# Fitting a nanobody to ribonuclease VapC

How can a binder cover greasy side chains without stranding the polar groups beside them? This site on ribonuclease VapC from Balneolaceae mixes hydrophobic residues, charges and backbone groups, and any water displaced from a polar group needs a substitute.

Target sequence: MKLLLDTNIVIYFLNGDKRLLSLLDGMEVHLSFITELELLSYPDISDQERVGIEAFLKDSMIHNISREIKEKTIELRKAHKLKLPDCIIAATAILENISLFSADKAFNRVEELSFIDFEV

Starting nanobody: EVQLQASGGGLVQAGGSLRLSCAASGRTVSNNAMAWFRQAPGKEREFVTAILPIADKTSYTDSVKGRFTISRDNAKNTVYLEMNSLKPEDTAVYYCATALKTSLGRQASEGDYNYWGQGTQVTVSS

This is the structural model for those sequences.
Amino acid sequence: MKLLLDTNIVIYFLNGDKRLLSLLDGMEVHLSFITELELLSYPDISDQERVGIEAFLKDSMIHNISREIKEKTIELRKAHKLKLPDCIIAATAILENISLFSADKAFNRVEELSFIDFEV
Amino acid sequence: EVQLQASGGGLVQAGGSLRLSCAASGRTVSNNAMAWFRQAPGKEREFVTAILPIADKTSYTDSVKGRFTISRDNAKNTVYLEMNSLKPEDTAVYYCATALKTSLGRQASEGDYNYWGQGTQVTVSS
């Protein structure tokens, strides 16, 4: 089964959240390129943290920008009060027909998005 | 827009079996919580079972545990309810329902579901 994760879910997983270890076992993980950028550009990453992030990214399906994602992102940004990175992530999930897994309840506003709410 | 079509109901003798189908359009069953509810004559609609989009987690009301099985076929975009060892108490109109928003807790209230199919009648005779 396929899931698209936002950046915070990836961080919780890499920090060893036991619920996420169980829930994500056997899943095909999908990410936006935005998540890749956010993880690798986080300030003060240690070398060990970077190795862990890179290993996770290598095992994931990463979706790059496309014309279709840009057009959908613009539509979502106009329709909702979401930050631009969140619009890109939601647009990717909608276009790829994949459920977004996130703790950010702001995604509930996006009517066409299949969204799985992870309670922190 | 999501549309759900429930089918497969009918008349069956006690102890018998039926399989209900819920065909979805507009959304995929793999991405969404799917549920069956039922309404017996003169009673409120009650939760029967649900399947969640993550890990295929299932839940059942106590009266159907071990007799009913919910499943989905992603290729056909269809959810099934296999009903075995049917009892007269199972007589009801069965409704399928879906939600685009999923909570990982128990999702068993009518209000948890935004889209509803028309029902299919199941009648279990003595």
């Amino acid at each position: 089964m396929k899931l698209l994760l936002d950046t915070n879910i990836v961080i919780y997983f890499l920090n060893g959240d036991k619920r996420l270890l169980s829930l994500l076992d056997g899943m095909e993980v999908h990410l936006s390129f935005i998540t890749e950028l956010e993880l690798l550009s986080y300030p003060d990453i240690s070398d060990q943290e970077r190795v862990g992030i890179e290993a996770f990214l290598k095992d994931s399906m990463i979706h790059n920008i496309s014309r279709e994602i840009k057009e959908k992102t613009i539509e979502l940004r106009k329709a909702h009060k979401l930050k631009l990175p969140d619009c890109i992530i939601a647009a990717t999930a909608i276009l790829e027909n994949i459920s977004l897994f996130s703790a950010d309840k702001a995604f509930n506003r996006v009517e066409e998005l299949s969204f799985i709410d992870f309670e922190v | 827009e999501v549309q759900l079509q429930a089918s497969g109901g009918g008349l069956v003798q006690a102890g018998g079996s039926l399989r209900l189908s819920c065909a979805a359009s507009g959304r995929t069953v793999s991405n969404n919580a799917m549920a069956w509810f039922r309404q017996a004559p003169g009673k409120e609609r009650e939760f029967v079972t649900a399947i969640l989009p993550i890990a295929d987690k299932t839940s059942y009301t106590d009266s159907v545990k071990g007799r009913f099985t919910i499943s989905r076929d992603n290729a056909k975009n269809t959810v099934y309810l296999e009903m075995n060892s049917l009892k007269p108490e199972d007589t009801a109109v069965y409704y399928c329902a879906t939600a685009l928003k999923t909570s990982l807790g128990r999702q068993a209230s009518e209000g948890d579901y935004n889209y509803w199919g028309q029902g299919t009648q199941v009648t279990v005779s003595s």

The structures and binding effects described here, however plausible, are computed rather than measured. Numbering runs sequentially along each chain, without an antibody scheme, and CDR1 to CDR3 are the nanobody's binding loops. Each variant edits the working design, the best so far, and replaces it only if predicted to be better.

## T28D+N32V

In CDR1, Thr28 grazes target Asn97, and Asn32 hydrogen-bonds to target Ser114. Is the effect of T28D+N32V on affinity enhancing, neutral or detrimental?

Prediction: Detrimental. The variant cannot be placed reliably on the target. Valine's side chain cannot hydrogen-bond, but either edit could be responsible.

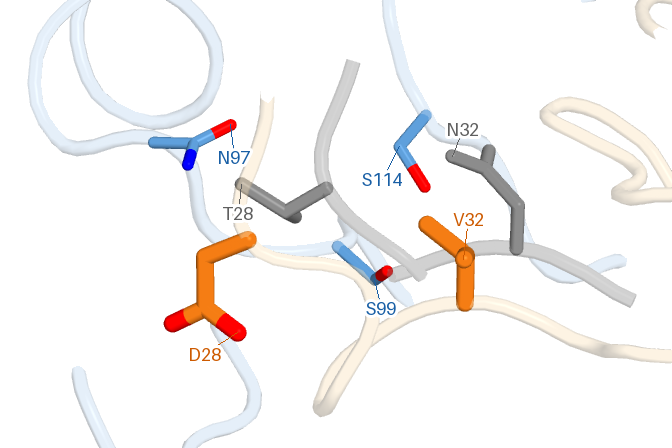
N32V and T28D near target Asn97, Ser99 and Ser114, with old side chains gray, new ones orange and target residues blue. Only one of the repeated predictions is pictured each time, with dashes for its possible hydrogen bonds; the text counts only contacts that most of the models share.

## I54K+L104N

Ile54 in CDR2 rests against target Leu3, Leu23, Met27 and Phe101, while Leu104 in CDR3 meets target Phe101 and Ile116. Is I54K+L104N likely to harm binding?

Prediction: Yes, likely harmful. No dependable binding geometry emerges. Both edits bring polar groups to a hydrophobic patch, which probably cannot repay their loss of water.

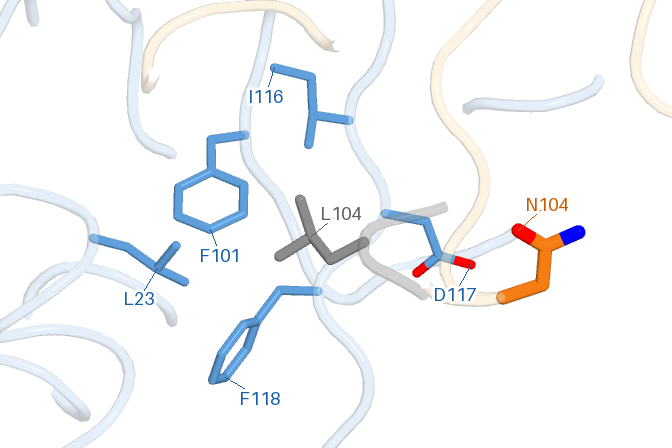
L104N, overlaid on the earlier pose, near target Phe101, Ile116 and Phe118.

## T102V+G105D

In CDR3, Thr102 pairs its backbone with target Phe115 and Asp117 and leans on Ile116. Gly105 has no lasting partner. Would T102V+G105D strengthen the grip?

Prediction: Yes, it strengthens binding, and both edits are kept. Val102 preserves the backbone pairing, while Asp105 forms a salt bridge with target Arg19 and touches Glu119. Binder Ile54 also reaches target Ile116, and binder Lys101 bonds to the backbone of target Glu111. Either edit could supply the gain.

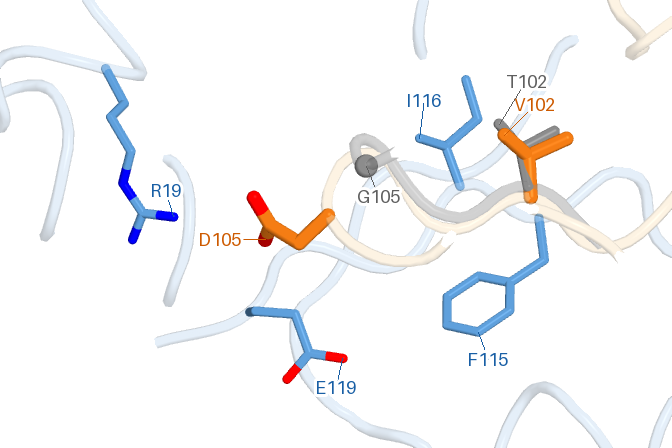
T102V and G105D with target Arg19, Phe115, Ile116 and Glu119.

## N32D

Asn32 hydrogen-bonds to target Ser114. How does N32D, which swaps its amide for a carboxylate, alter recognition?

Prediction: Recognition improves, and Asp32 stays. Yet it only brushes Ser114. Binder Arg27 loses its hydrogen bonds to target Glu112 and Ser114, and binder Asn31 loses one to target Ser99. The contacts do not explain this gain.

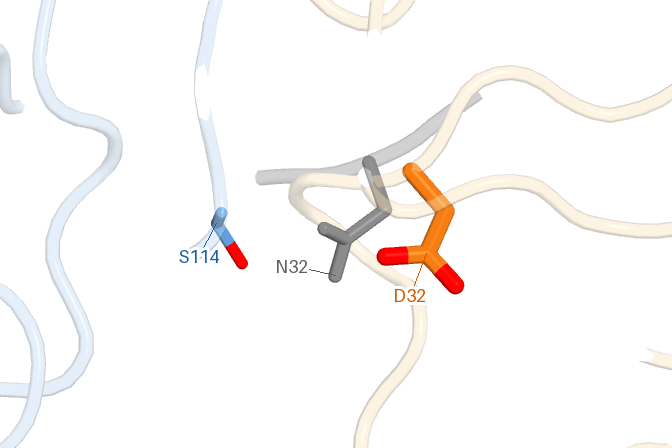
N32D beside target Ser114.

## D32N+V102T

Asp32 skims target Ser114, and Val102 holds the backbone pairing beside target Ile116. Is restoring both original residues enhancing, neutral or detrimental?

Prediction: Strongly detrimental. The variant's placement becomes uncertain. It still carries Asp105, so that residue alone seems insufficient to secure the interface.

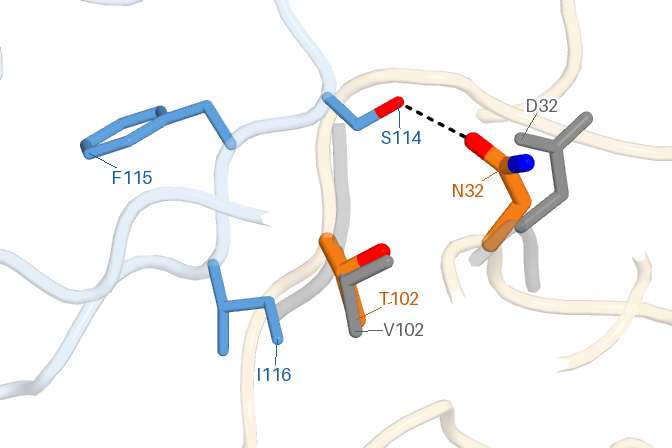
V102T and D32N near target Ser114, Phe115 and Ile116.

## L100R

Leu100 in CDR3 lies against target Glu112 and Leu113 and shares a backbone hydrogen bond with Phe115. Is L100R likely to be harmful?

Prediction: Yes, likely very harmful. The model finds no trustworthy pose. Arginine might seem a natural partner for glutamate, but nearby opposite charge is apparently not enough in this design.

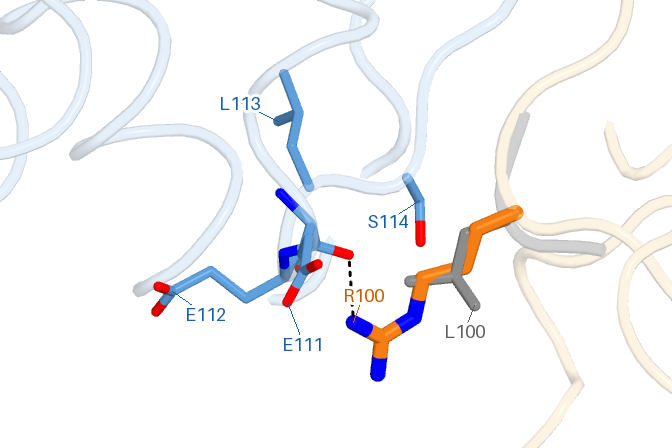
L100R near target Glu111, Glu112, Leu113 and Ser114.

## A55K

Ala55 in CDR2 makes no persistent contact with the target. Would A55K tighten the hold?

Prediction: Yes, it strengthens binding and is carried forward. Lys55 hydrogen-bonds to the backbone of target Ser22 and Asp25 and lies across Leu23 and Met27. Lysine probably suits this spot because its carbon chain covers greasy surface while its amino tip reaches backbone oxygens.

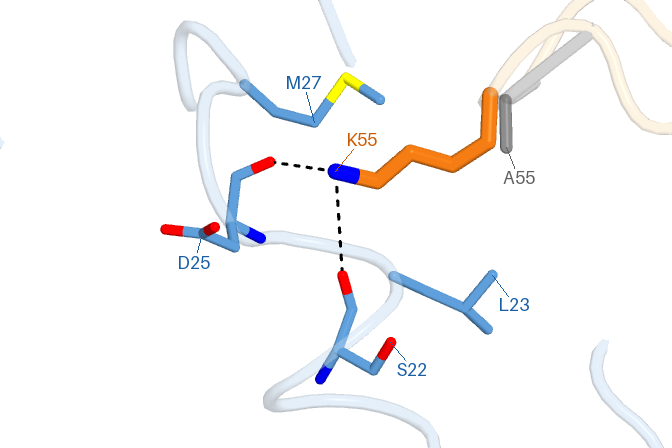
A55K with target Ser22, Leu23, Asp25 and Met27.

## I54E+V102K

Ile54 now touches target Leu23 and Ile116, and Val102 meets Ile116 too while pairing with the target backbone. How does I54E+V102K change recognition?

Prediction: Recognition worsens sharply. No convincing complex forms in the model. Two charges crowding a hydrophobic surface are a plausible cause, though their effects cannot be separated.

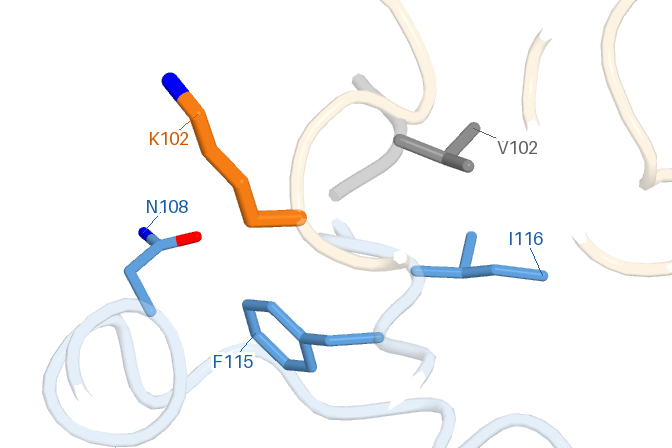
V102K, overlaid on the earlier pose, near target Asn108, Phe115 and Ile116.

## K55G+D105S

Lys55 spans target Ser22, Leu23, Asp25 and Met27. Asp105 now sits close to the like charge of target Glu119. Does K55G+D105S enhance affinity, leave it alone or reduce it?

Prediction: It reduces affinity greatly. Ser105 hydrogen-bonds to Glu119, but Gly55 scarcely reaches Met27. Losing the lysine's contacts may outweigh any relief from repulsion.

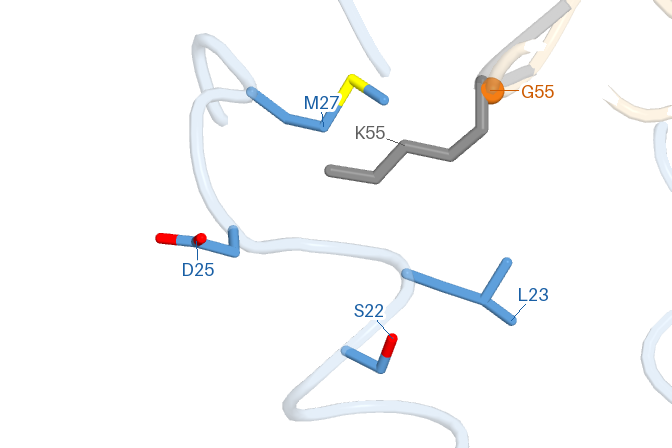
K55G with target Ser22, Leu23, Asp25 and Met27.

## L104V

Leu104 nestles against target Phe101, Ile116 and Phe118. Is the smaller valine of L104V likely to hurt binding?

Prediction: Yes, likely by a wide margin. Val104 touches target Leu23 and Phe101 and makes a backbone bond with Asp117, while binder Asp105 regains target Arg19. However, contact with Ile116 and Phe118 disappears, suggesting that leucine's reach matters more than these additions.

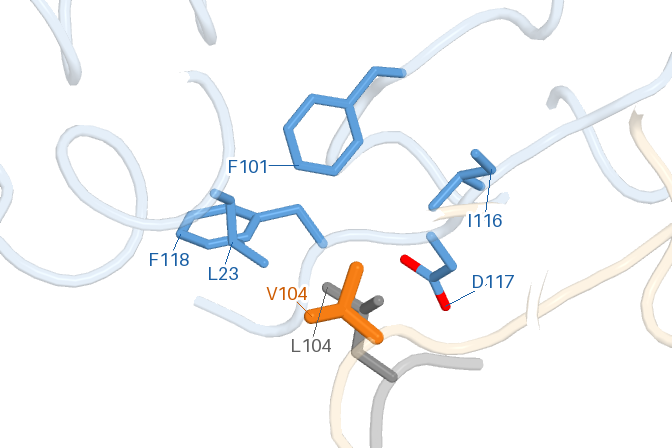
L104V among target Leu23, Phe101, Ile116, Asp117 and Phe118.

## R27Y

Arg27 in CDR1 has only a glancing contact with target Ser114. Would R27Y improve the grip?

Prediction: No, it weakens the grip severely. The binder's position is no longer well defined. So faint a contact cannot explain this, although arginine might support the loop's shape or complement the target's acidic surface.

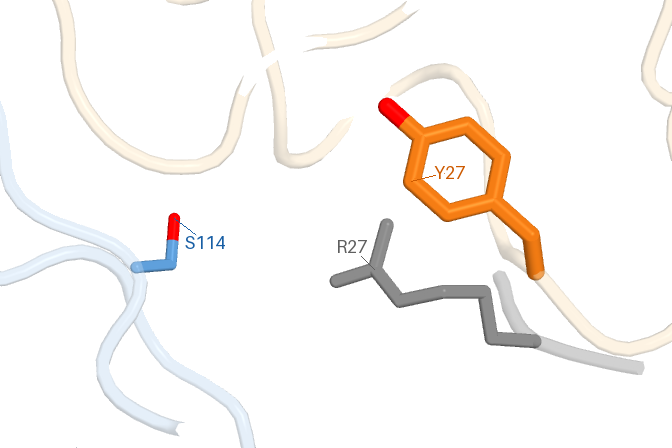
R27Y near target Ser114.

## K55I

Lys55 combines packing against target Leu23 and Met27 with hydrogen bonds to the backbone of Ser22 and Asp25. What does K55I do to recognition?

Prediction: Recognition becomes much worse. The model cannot settle on a pose. Isoleucine offers hydrophobic bulk but lacks lysine's length and amino group, so one or both probably matter.

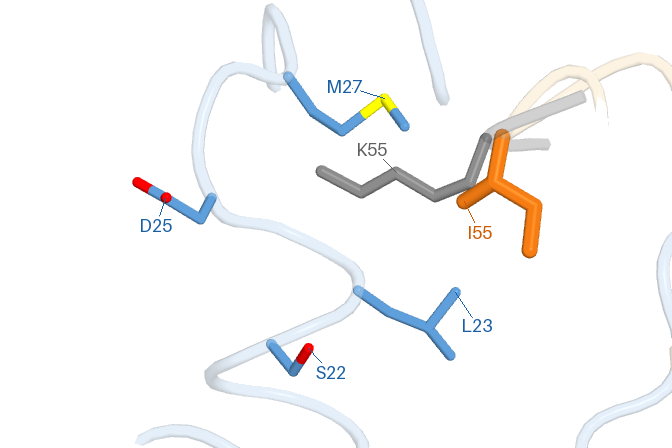
K55I near target Ser22, Leu23, Asp25 and Met27.

## S103N

Ser103 in CDR3 has no regular partner on the target. Is S103N enhancing, neutral or detrimental?

Prediction: Enhancing, so Asn103 joins the working design. It hydrogen-bonds to target Glu119, plausibly because its amide reaches farther than serine's hydroxyl. Binder Leu100 also gains contact with target Ser114, and binder Asp105 with Glu119.

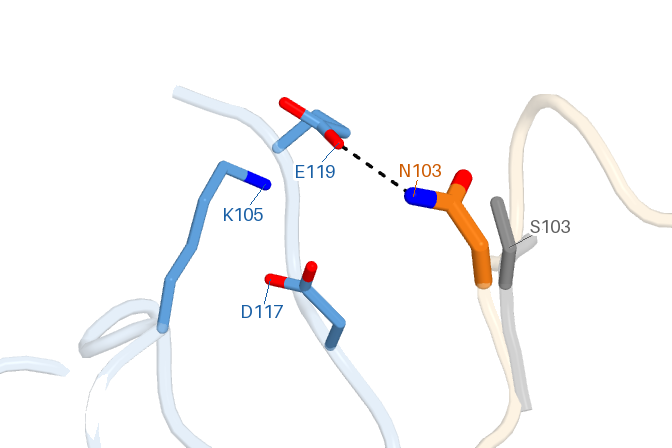
S103N with target Lys105, Asp117 and Glu119.

## V102T

Val102 bonds through its backbone to target Phe115 and Asp117 and rests on Ile116. Is V102T on its own likely to be harmful?

Prediction: Yes, likely very harmful. Thr102 keeps all those contacts, though binder Leu100 shifts from target Ser114 to Leu113 and binder Asp105 leaves target Glu119. The two side chains have similar shapes, so the cost may come from sheltering a hydroxyl where a methyl sat.

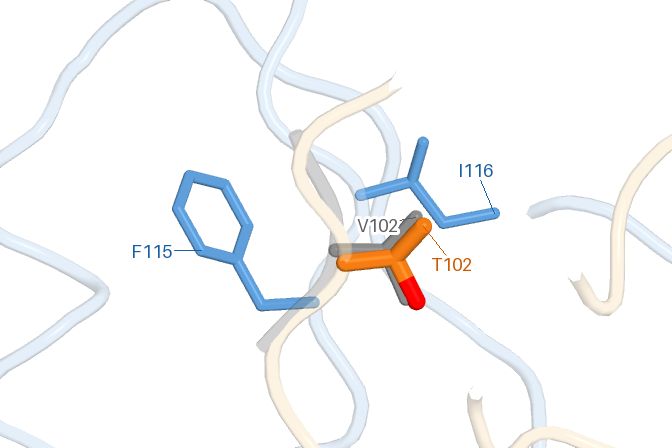
V102T beside target Phe115 and Ile116.

## N31S+N103Q

Asn31 in CDR1 hydrogen-bonds to the backbone of target Asn97, and Asn103 to target Glu119. Would N31S+N103Q strengthen the hold?

Prediction: No, it weakens the hold considerably. Ser31 merely brushes target Asn97, Ser99 and Ser114, and Gln103 finds no stable partner. Binder Leu100 and Asp105 also lose their contacts with target Ser114 and Glu119. Asparagine's length may suit both positions, but the edits are not tested separately.

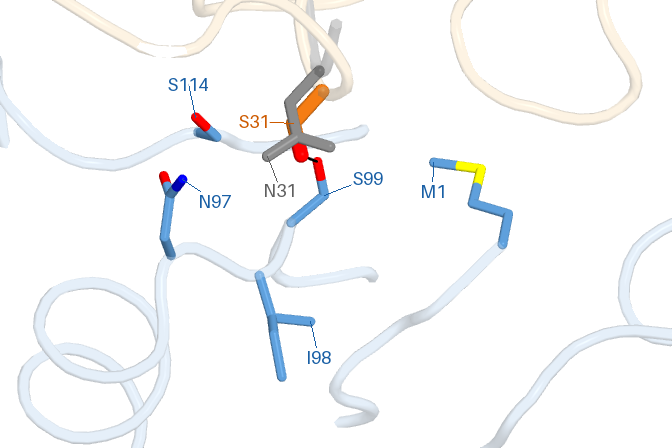
N31S near target Asn97, Ser99 and Ser114.

## K101I+V102D

Lys101 in CDR3 lies along target Asn108 and Phe115 and bonds to the backbone of Val110, Glu111 and Leu113. Val102 pairs with the target strand beside Ile116. How does K101I+V102D affect recognition?

Prediction: Recognition deteriorates badly. No credible pose remains. Isoleucine cannot replace lysine's hydrogen bonds, and aspartate brings charge to a greasy neighbour; either could be enough.

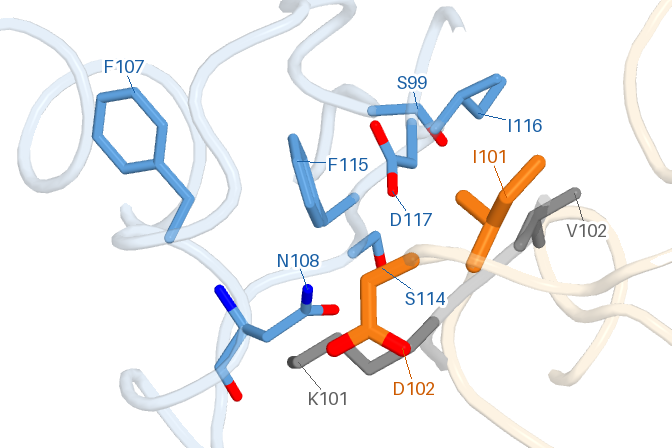
K101I and V102D, overlaid on the earlier pose, near target Asn108, Phe115 and Ile116.

## I54Q+D105H

Ile54 contacts target Leu23 and Ile116, while Asp105 touches target Glu119. Is I54Q+D105H enhancing, neutral or detrimental?

Prediction: Strongly detrimental. His105 still meets Glu119. Gln54 trades hydrophobic packing for a hydrogen bond to the backbone of Leu23, and binder Lys55 loses its packing against that residue. Poorer coverage of the patch is a likely cause, though histidine may contribute.

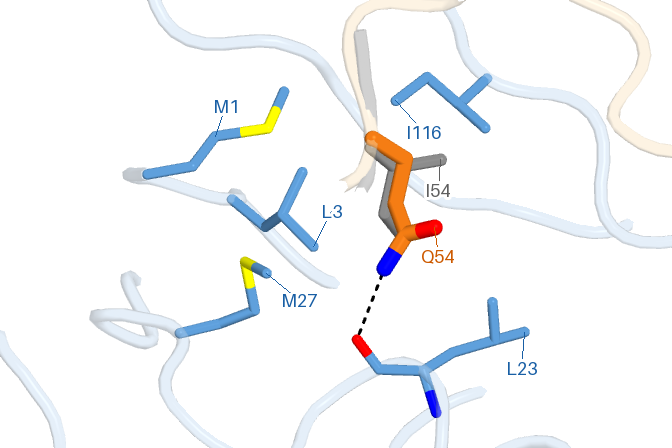
I54Q among target Leu3, Leu23, Met27 and Ile116.

## K57I+L100R

Lys57 in CDR2 has no consistent target contact. Leu100 touches target Glu112 and Ser114 and pairs with the backbone of Phe115. Is K57I+L100R likely to harm binding?

Prediction: No, likely beneficial, and both edits are kept. Ile57 just grazes target Leu23. Arg100 retains the backbone pairing, lies against target Glu112 and Leu113, and adds a hydrogen bond to the Glu112 backbone. L100R alone fared badly earlier, so the difference may lie in Ile57 or in the intervening Lys55 and Asn103.

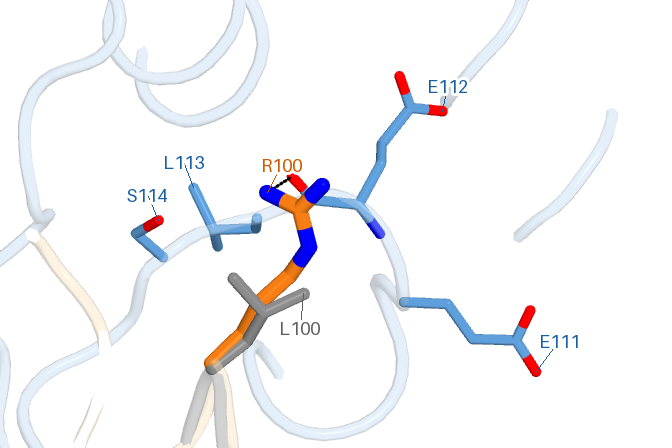
L100R with target Glu111, Glu112, Leu113 and Ser114.

## The best design

This last variant is the best overall. It carries N32D+A55K+K57I+L100R+T102V+S103N+G105D, has a confidently modelled interface, and is predicted to bind far better than the starting nanobody.

Final sequence: EVQLQASGGGLVQAGGSLRLSCAASGRTVSNDAMAWFRQAPGKEREFVTAILPIKDITSYTDSVKGRFTISRDNAKNTVYLEMNSLKPEDTAVYYCATARKVNLDRQASEGDYNYWGQGTQVTVSS

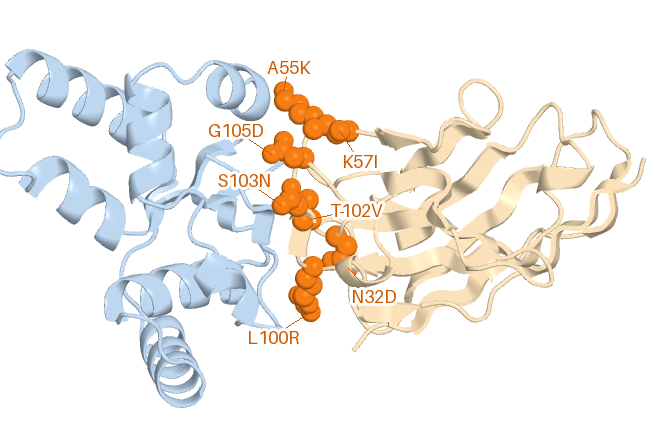
The final complex, with the target pale blue, the binder pale orange and side chains that differ from the start as orange spheres.

## What this target wants

The predictions favor a CDR3 whose residues 100 and 102 pair with the target backbone at Phe115 and Asp117. Hydrophobic side chains flank this pairing: binder Ile54, Val102 and Leu104 converge on target Ile116, with Leu104 also covering Phe101 and Phe118.

Around that core, they favor long side chains with hydrogen-bonding tips at binder 55 and 101, where lysines both pack and reach the target backbone. Binder Asn31 and Asn103 supply bonds to target Asn97 and Glu119. Binder Asp105 can pair with target Arg19, though its own contribution is never isolated. Arg100 is favored only in the final setting, alongside Ile57, while Arg27 and Asp32 are preferred for reasons their contacts leave unclear.

The predictions argue against polar or charged residues at binder 54, 102 and 104, against shortening Leu104, and against replacing the lysines at 55 or 101 with purely hydrophobic side chains.